Interviewer: The target is an HPt domain-containing protein from Hansschlegelia plantiphila.

Target sequence: MMSDTSDHGAARARLSDSIAGIRARFVEGFAERAHELSALAREAGQPDGASARQTLRLKLHNLVGSAPTIGLPALGLRITQIEAALASAPPGSLDARLANRLAGEIEALAQDRNVLRQSNQ

Starting binder: EEEEEFSEESEEELLELLEELKRKFGGKLRRFLRRFLESDDEDAEEEFEEEMGELLMDPEFQELFRAILEPAGIEPDEWGSAFLEFLFEDASD

The two are predicted to dock like this:
Amino acid sequence: MMSDTSDHGAARARLSDSIAGIRARFVEGFAERAHELSALAREAGQPDGASARQTLRLKLHNLVGSAPTIGLPALGLRITQIEAALASAPPGSLDARLANRLAGEIEALAQDRNVLRQSNQ
Amino acid sequence: EEEEEFSEESEEELLELLEELKRKFGGKLRRFLRRFLESDDEDAEEEFEEEMGELLMDPEFQELFRAILEPAGIEPDEWGSAFLEFLFEDASD
């Protein structure tokens, strides 16, 4: 095998290790992120909650893409389901019961080992 | 033939999106990736991981990246591998 191919394999392995490091750091910080998202969900359930709802939607949408890319596709799927529930709600602030349910679902993700570990990579 | 004919038009759209992705993010990525690959020190690795993590959370990057991957039929559980291929191809240019 040529030396370039050997260097290519070593470079790929280092890149893969770096992605795994990013994933580990993301997982370590996810409880705090989930707490922040959950707080946004509860704020979205207040009478003036439309702005918080918009912020929550954008952050969830971003996680739908970033989680699978760093090797957490199960988390990405769960976030997609929460985003869909948010999108299906009537415009404006969220109904308080829905807001509290989504907040609880987001907090539960931080405790779910199955969504916070790589499943196919 | 009907299905295959419009795939040329779709390919042009995907190539345009890829060019935009490389234009907006490729120079910064090449700089950090080259520094990472040429150095073994922990500071360079930490800097690369921090910058890469910020890229992966960037909404514009994610929109462009998914706009390429979804029409190509690449499922979310393959997006990590697709990202690695993007990084390596870009570094080779």

Designer: Every structure and binding outcome here comes from prediction, not measurement.

Interviewer: The first trial is Met57→Lys/Arg66→Leu/Leu84→Tyr. The binder's Met57 rests against target Phe26 and Ser66, its Arg66 hydrogen-bonds to target His61, and its Leu84 meets target Leu15, Ser16 and Ile19. Is predicted binding better?

Designer: No, far worse, and no reliable pose emerges. Burying a charge, losing a hydrogen bond or crowding in a ring could each be responsible.

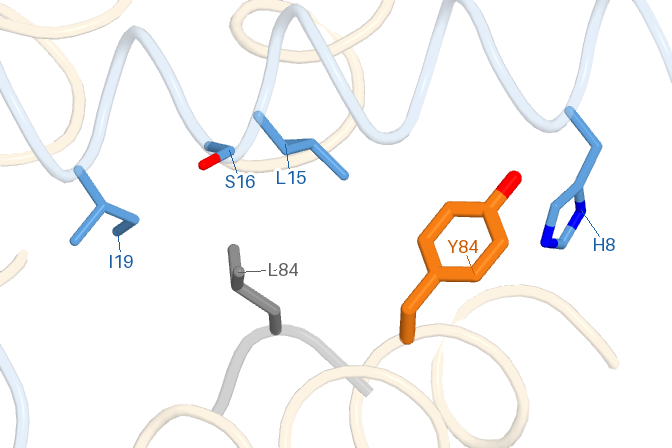
Leu84→Tyr laid onto the earlier pose near target Leu15, Ser16 and Ile19, with the old side chain gray, the new one orange and target residues blue. Dashes in these pictures mark polar contacts in a single prediction; the text counts only contacts that most of the models share.

Interviewer: The binder's Phe36 lies against target Arg14 and Leu15, with a backbone hydrogen bond to Arg14. Would Phe36→Arg hurt its grip?

Designer: No, predicted binding holds steady. The arginine sits near the like charge of target Arg14, and binder Glu45 loses its salt bridge there, but a new hydrogen bond to target Ser18 may compensate. The starting design stays.

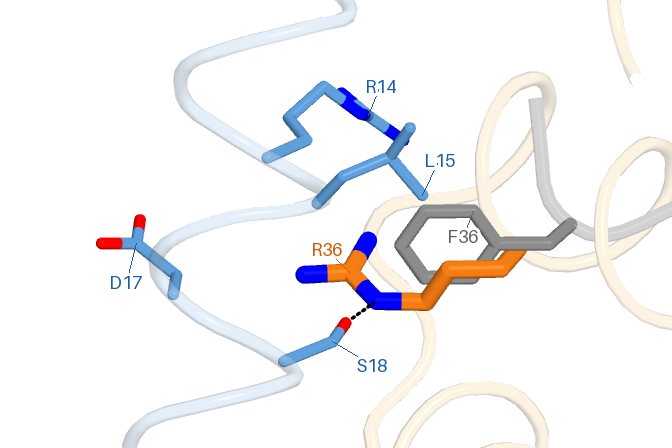
Phe36→Arg beside target Arg14, Leu15 and Ser18.

Interviewer: Phe36→Met/Phe83→Met replaces that ring and another that contacts target Ile19 and Thr69. Improvement or regression?

Designer: Neither; it is predicted to perform on par and isn't kept. Met36 retains only the backbone bond to target Arg14, Met83 only the contact with target Thr69, and Glu45's salt bridge disappears again. Neither ring seems essential.

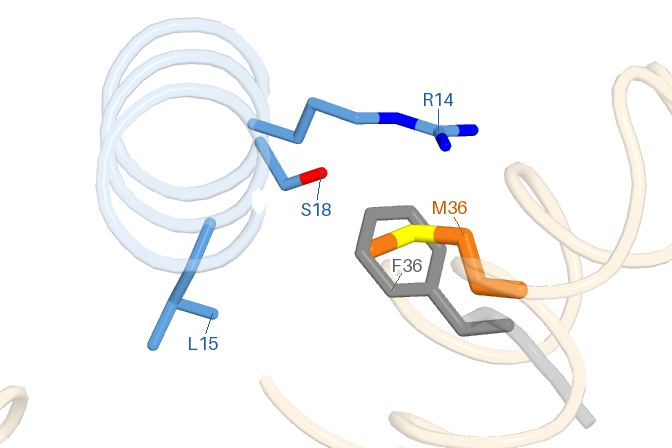
Phe36→Met beside target Arg14, Leu15 and Ser18.

Interviewer: The binder's Leu56 nestles among target Ile22, Thr69 and Ile70. Does Leu56→His bind more tightly than the running best?

Designer: No, far less tightly in the prediction, with no dependable pose. This largely nonpolar patch probably suits leucine much better than a rigid, polar ring.

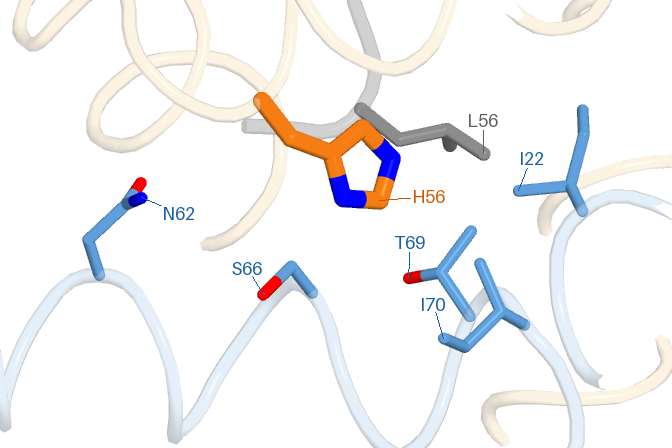
Leu56→His laid onto the earlier pose near target Ile22, Thr69 and Ile70.

Interviewer: Suppose Glu49→Phe/Leu56→Tyr/Ser81→Ile were present. Besides Leu56's patch, that involves Glu49, which touches target Ser18, and Ser81, which grazes target Gln121. Would the binder be poorer?

Designer: Yes, it is predicted to be much poorer, and cannot be placed confidently. A ring at binder position 56 is again suspect, though the other replacements may contribute.

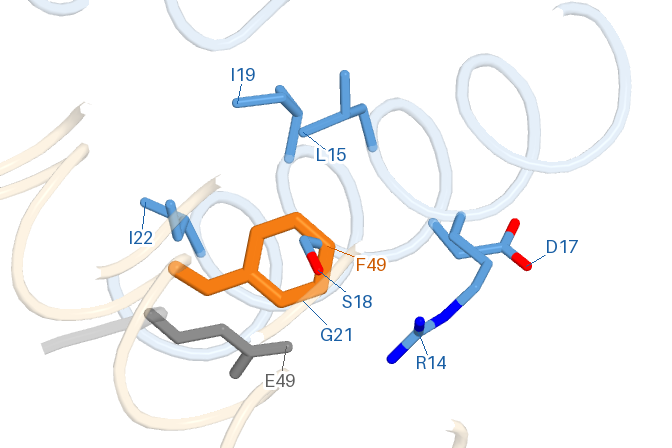
Glu49→Phe laid onto the earlier pose near target Ser18, Gly21 and Ile22.

Interviewer: The binder's Glu45 pairs with target Arg14, its Glu46 brushes target Arg25, and its Gln62 lies over target Gly65 and Ser66. Does Glu45→Pro/Glu46→Lys/Gln62→Arg strengthen or weaken the complex?

Designer: It greatly weakens the modelled complex, leaving no trustworthy pose. That salt bridge has vanished harmlessly before, so likelier causes are proline disrupting the binder's second helix or the added positive side chains fitting badly.

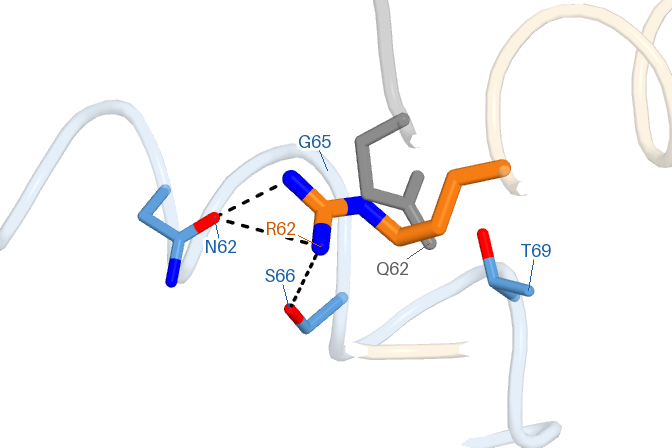
Gln62→Arg beside target Asn62, Gly65 and Ser66.

Interviewer: The binder's Leu33 contacts target Leu15, and its Glu85 forms a salt bridge with target Arg12. Is binding better with Leu33→Ile/Glu85→Gln?

Designer: No, the prediction is about the same, so the starting design remains. Ile33 hardly reaches target Leu15 and neutral Gln85 has no lasting partner, suggesting that both original contacts are dispensable.

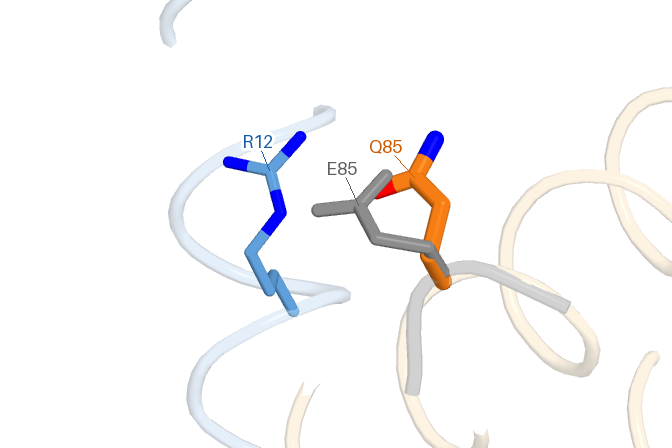
Glu85→Gln near target Arg12.

Interviewer: Would Gln62→Val alone, over target Gly65 and Ser66, hurt the grip?

Designer: No, it improves predicted binding and becomes the running best. Valine keeps the contact with target Gly65, while binder Leu56 gains a backbone hydrogen bond to target Ser66 and binder Pro59 meets target Asn62. A compact side chain probably lets the helices settle closer.

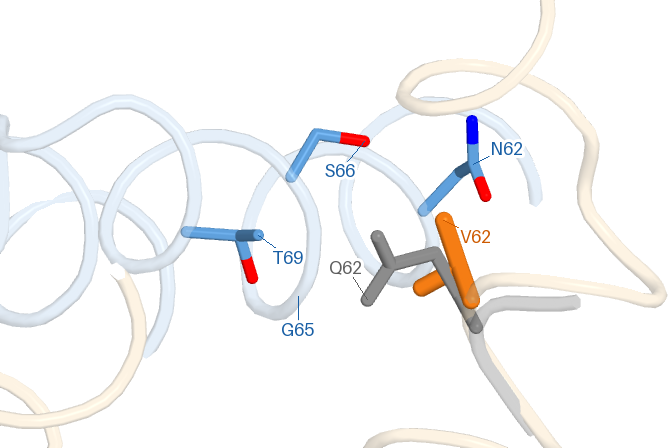
Gln62→Val beside target Asn62, Gly65 and Ser66.

Interviewer: The binder's Phe65 skims target Thr69, and its Trp79 covers target Gly65 and Pro68. Is Phe65→Ser/Trp79→Asn an improvement or a regression?

Designer: A large predicted regression, without a credible pose. Small polar residues probably cannot cover that glycine and proline surface, and losing both rings may also destabilize the binder's own fold.

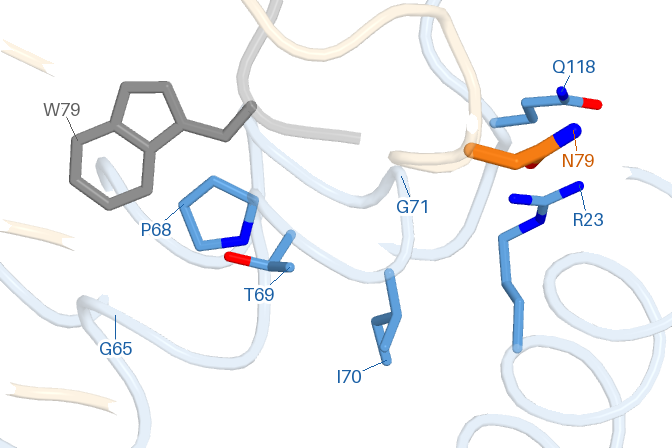
Trp79→Asn laid onto the earlier pose near target Gly65, Pro68 and Thr69.

Interviewer: The binder's Arg66 now hydrogen-bonds to both the side chain and backbone of target His61. Does Arg66→His bind more tightly?

Designer: No, less tightly, according to the prediction. The histidine makes no persistent contact with the target, probably because it lacks arginine's reach.

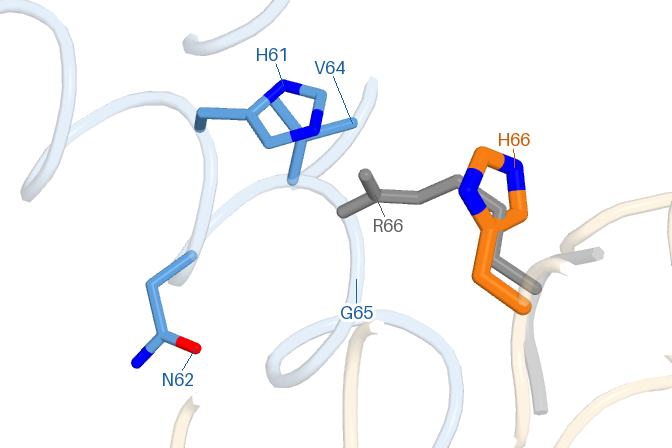
Arg66→His near target His61, Asn62 and Gly65.

Interviewer: Suppose Arg66→Asn/Leu87→Ile were present, altering that contact and Leu87's packing against target Leu15. A poorer binder?

Designer: Yes, a far poorer one in the model, with its position uncertain. Asparagine is also short, which fits the reach explanation, but isoleucine's share of the loss is unknown.

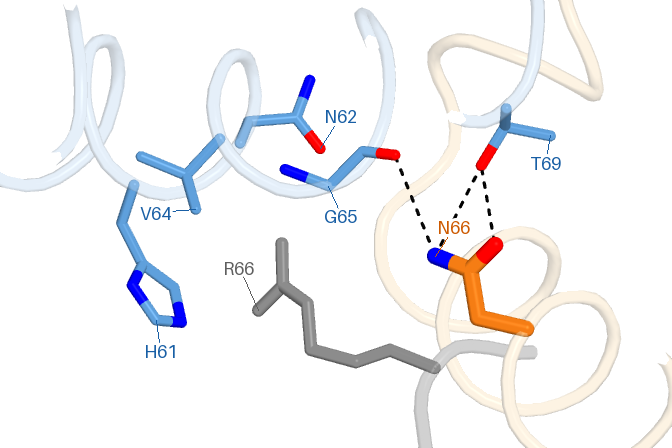
Arg66→Asn near target His61, Asn62 and Gly65.

Interviewer: The binder's Glu63 also hydrogen-bonds to target His61. Does Glu63→His strengthen or weaken the complex?

Designer: Neither, as predicted, so it isn't adopted. The bond disappears and binder Arg66 shifts its packing from target His61 to Gly65. Glu63 appears to matter less than Arg66.

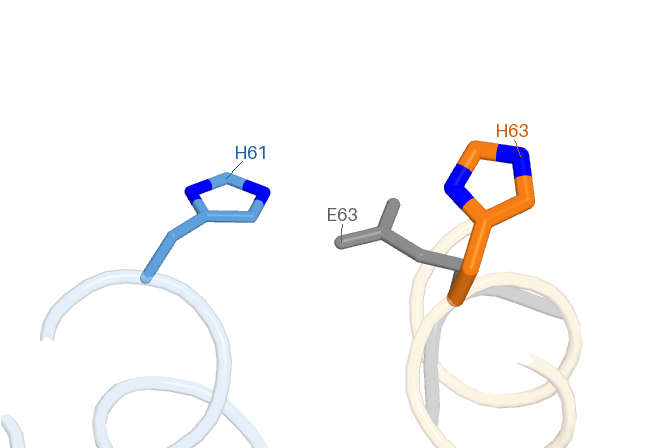
Glu63→His near target His61.

Interviewer: In the running best, Leu84 contacts target Leu15 and Phe88 contacts target His8. Is binding better with Leu84→Ile/Phe88→Leu?

Designer: Yes, it is predicted to be better, and both replacements carry forward. Ile84 reaches target Arg12, Leu15, Ser16 and Ile19, while Leu88 meets target Arg12 and Leu15. These aliphatic side chains seem to fit the target helix more snugly, though neither can be credited alone.

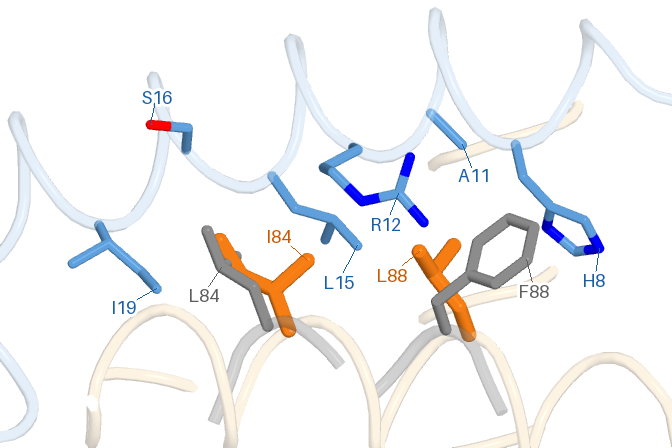
Leu84→Ile/Phe88→Leu beside target Arg12, Leu15, Ser16 and Ile19.

Interviewer: Would Glu85→Asp, shortening the partner of target Arg12, hurt the grip?

Designer: No, binding is expected to hold steady, and the running best stays. Aspartate keeps the salt bridge, although the earlier glutamine variant suggests that it contributes little.

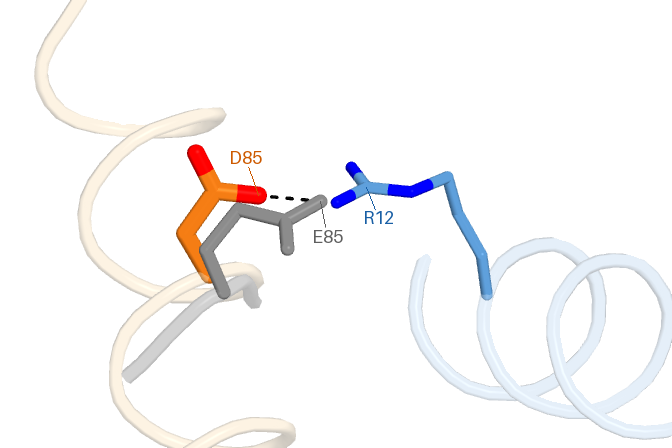
Glu85→Asp beside target Arg12.

Interviewer: Asp40→Gly/Met52→Ile/Gly80→Lys changes residues that only graze the target: Asp40 at its Arg14, Met52 at its Ile22, and Gly80 at its Pro68 and Thr69. Improvement or regression?

Designer: A predicted improvement, and the new running best. Ile52 packs against target Ile22, and Lys80 stretches across target Ile19, Thr69 and Gly71 despite the nearby positive charge of target Arg23. Gly40 has no stable contact, but binder Leu37 gains a backbone bond to target Arg14. Fuller packing may explain the gain, which belongs to the set.

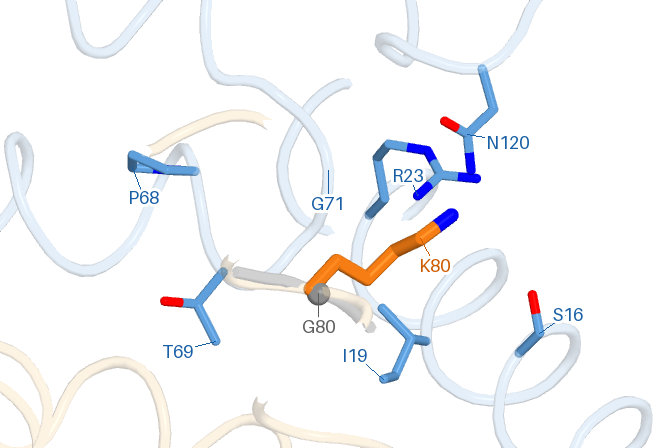
Gly80→Lys beside target Ile19, Arg23, Thr69 and Gly71.

Interviewer: The binder's Phe36 rests on target Arg14 and Leu15, its Leu37 on target Ala11, and both form backbone bonds to that arginine. Does Phe36→Ile/Leu37→Met bind more tightly?

Designer: No, the predicted binding is far looser. Met37 still meets target Ala11, but Ile36 scarcely touches the target, and binder positions 36, 37 and 39 all lose their backbone bonds to target Arg14. Since position 36 tolerated arginine and methionine earlier, losing these bonds together may be the trouble.

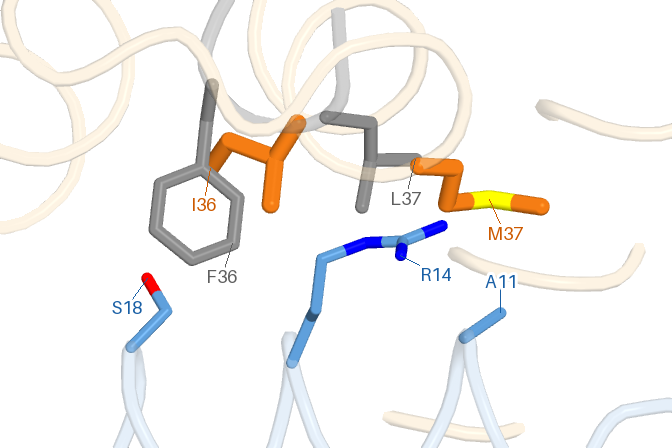
Phe36→Ile/Leu37→Met near target Ala11, Arg14 and Ser18, with the old binder laid onto the new pose.

Interviewer: Suppose Ala72→Leu/Ser81→Glu were present, where neither old residue holds a steady target contact. Would the binder be poorer?

Designer: No, it is predicted to be about as good, and isn't kept. Leu72 stays clear of the target, while Glu81 pairs with target Arg12 and binder Leu88 meets target His8. Another salt bridge at this edge apparently adds little.

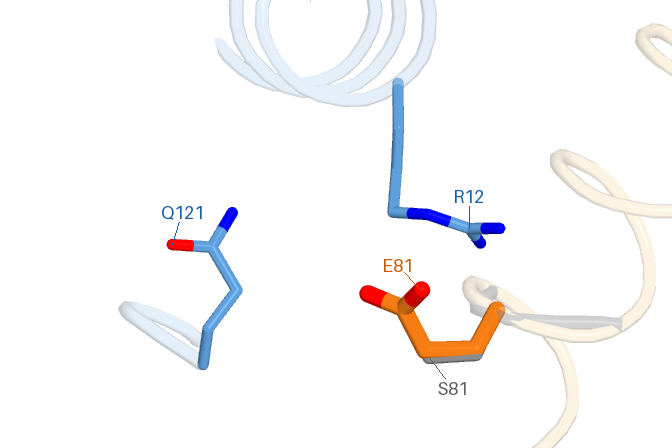
Ser81→Glu near target Arg12 and Gln121.

Interviewer: The binder's Met57 packs against target Phe26 and Ser66, with a backbone bond to target Asn62, and its Asp77 touches target Pro73. Does Met57→Asn/Asp77→Ile strengthen or weaken the complex?

Designer: It sharply weakens predicted binding, and no pose is convincing. As with lysine earlier, a polar group may suit target Phe26 poorly, but neither trial changes Met57 alone.

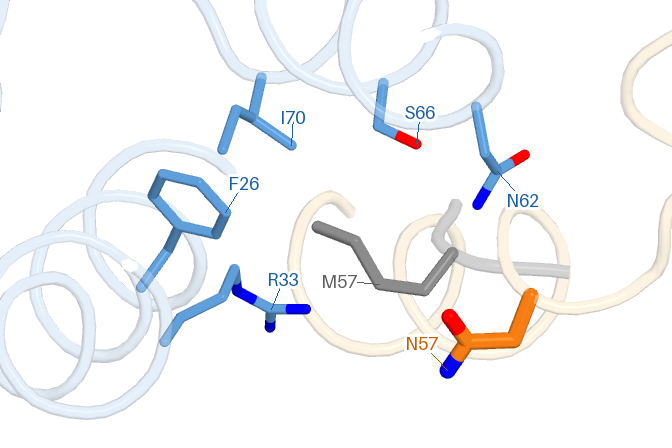
Met57→Asn laid onto the earlier pose near target Phe26, Asn62 and Ser66.

Interviewer: Is binding better with Glu1→Ser/Arg35→Glu, two binder residues without lasting target contacts?

Designer: No, the prediction is about the same. The new residues don't engage the target either, which probably explains it, and the running best stands.

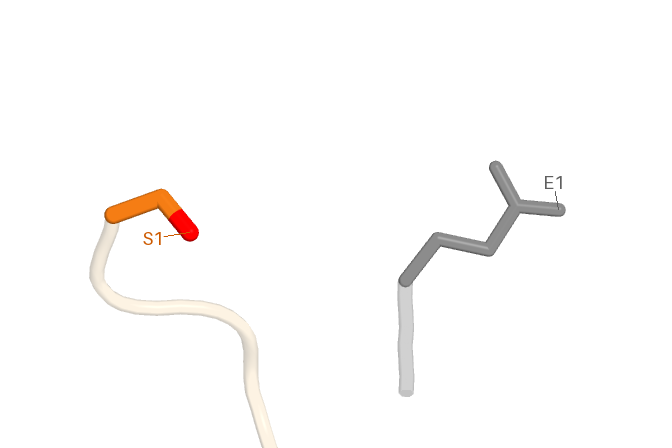
Glu1→Ser with the old binder laid onto the new pose and no target residue close enough to draw.

Interviewer: Which design is best overall?

Designer: The one carrying Asp40→Gly/Met52→Ile/Gln62→Val/Gly80→Lys/Leu84→Ile/Phe88→Leu. It is predicted to bind far better than the start, with a confidently modelled interface.

Its sequence: EEEEEFSEESEEELLELLEELKRKFGGKLRRFLRRFLESGDEDAEEEFEEEIGELLMDPEFVELFRAILEPAGIEPDEWKSAFIEFLLEDASD

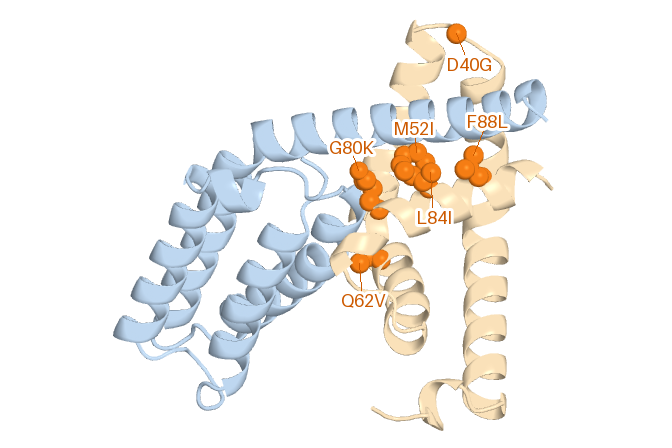
The whole final complex, with the target pale blue, the binder pale orange and side chains that differ from the start as orange spheres.

Interviewer: What does this target want from a binder?

Designer: The predictions favor close, mostly nonpolar packing. The clearest evidence, from single replacements, supports binder Leu56 against target Thr69 and Ile70, compact Val62 over target Gly65, and long Arg66 reaching target His61.

Grouped replacements favor aliphatic Ile84 and Leu88 around target Leu15, and Ile52 on target Ile22 together with Lys80 and Gly40. They also argue for keeping binder Met57 against target Phe26, Trp79 over target Gly65 and Pro68, and the backbone bonds from binder residues 36, 37 and 39 to target Arg14.

Salt bridges to target Arg12 and Arg14 appear optional. The predictions disfavor rings at binder position 56 and shorter side chains at 66 and, less certainly, polar residues at 57, small polar ones at 79 and proline within the second helix.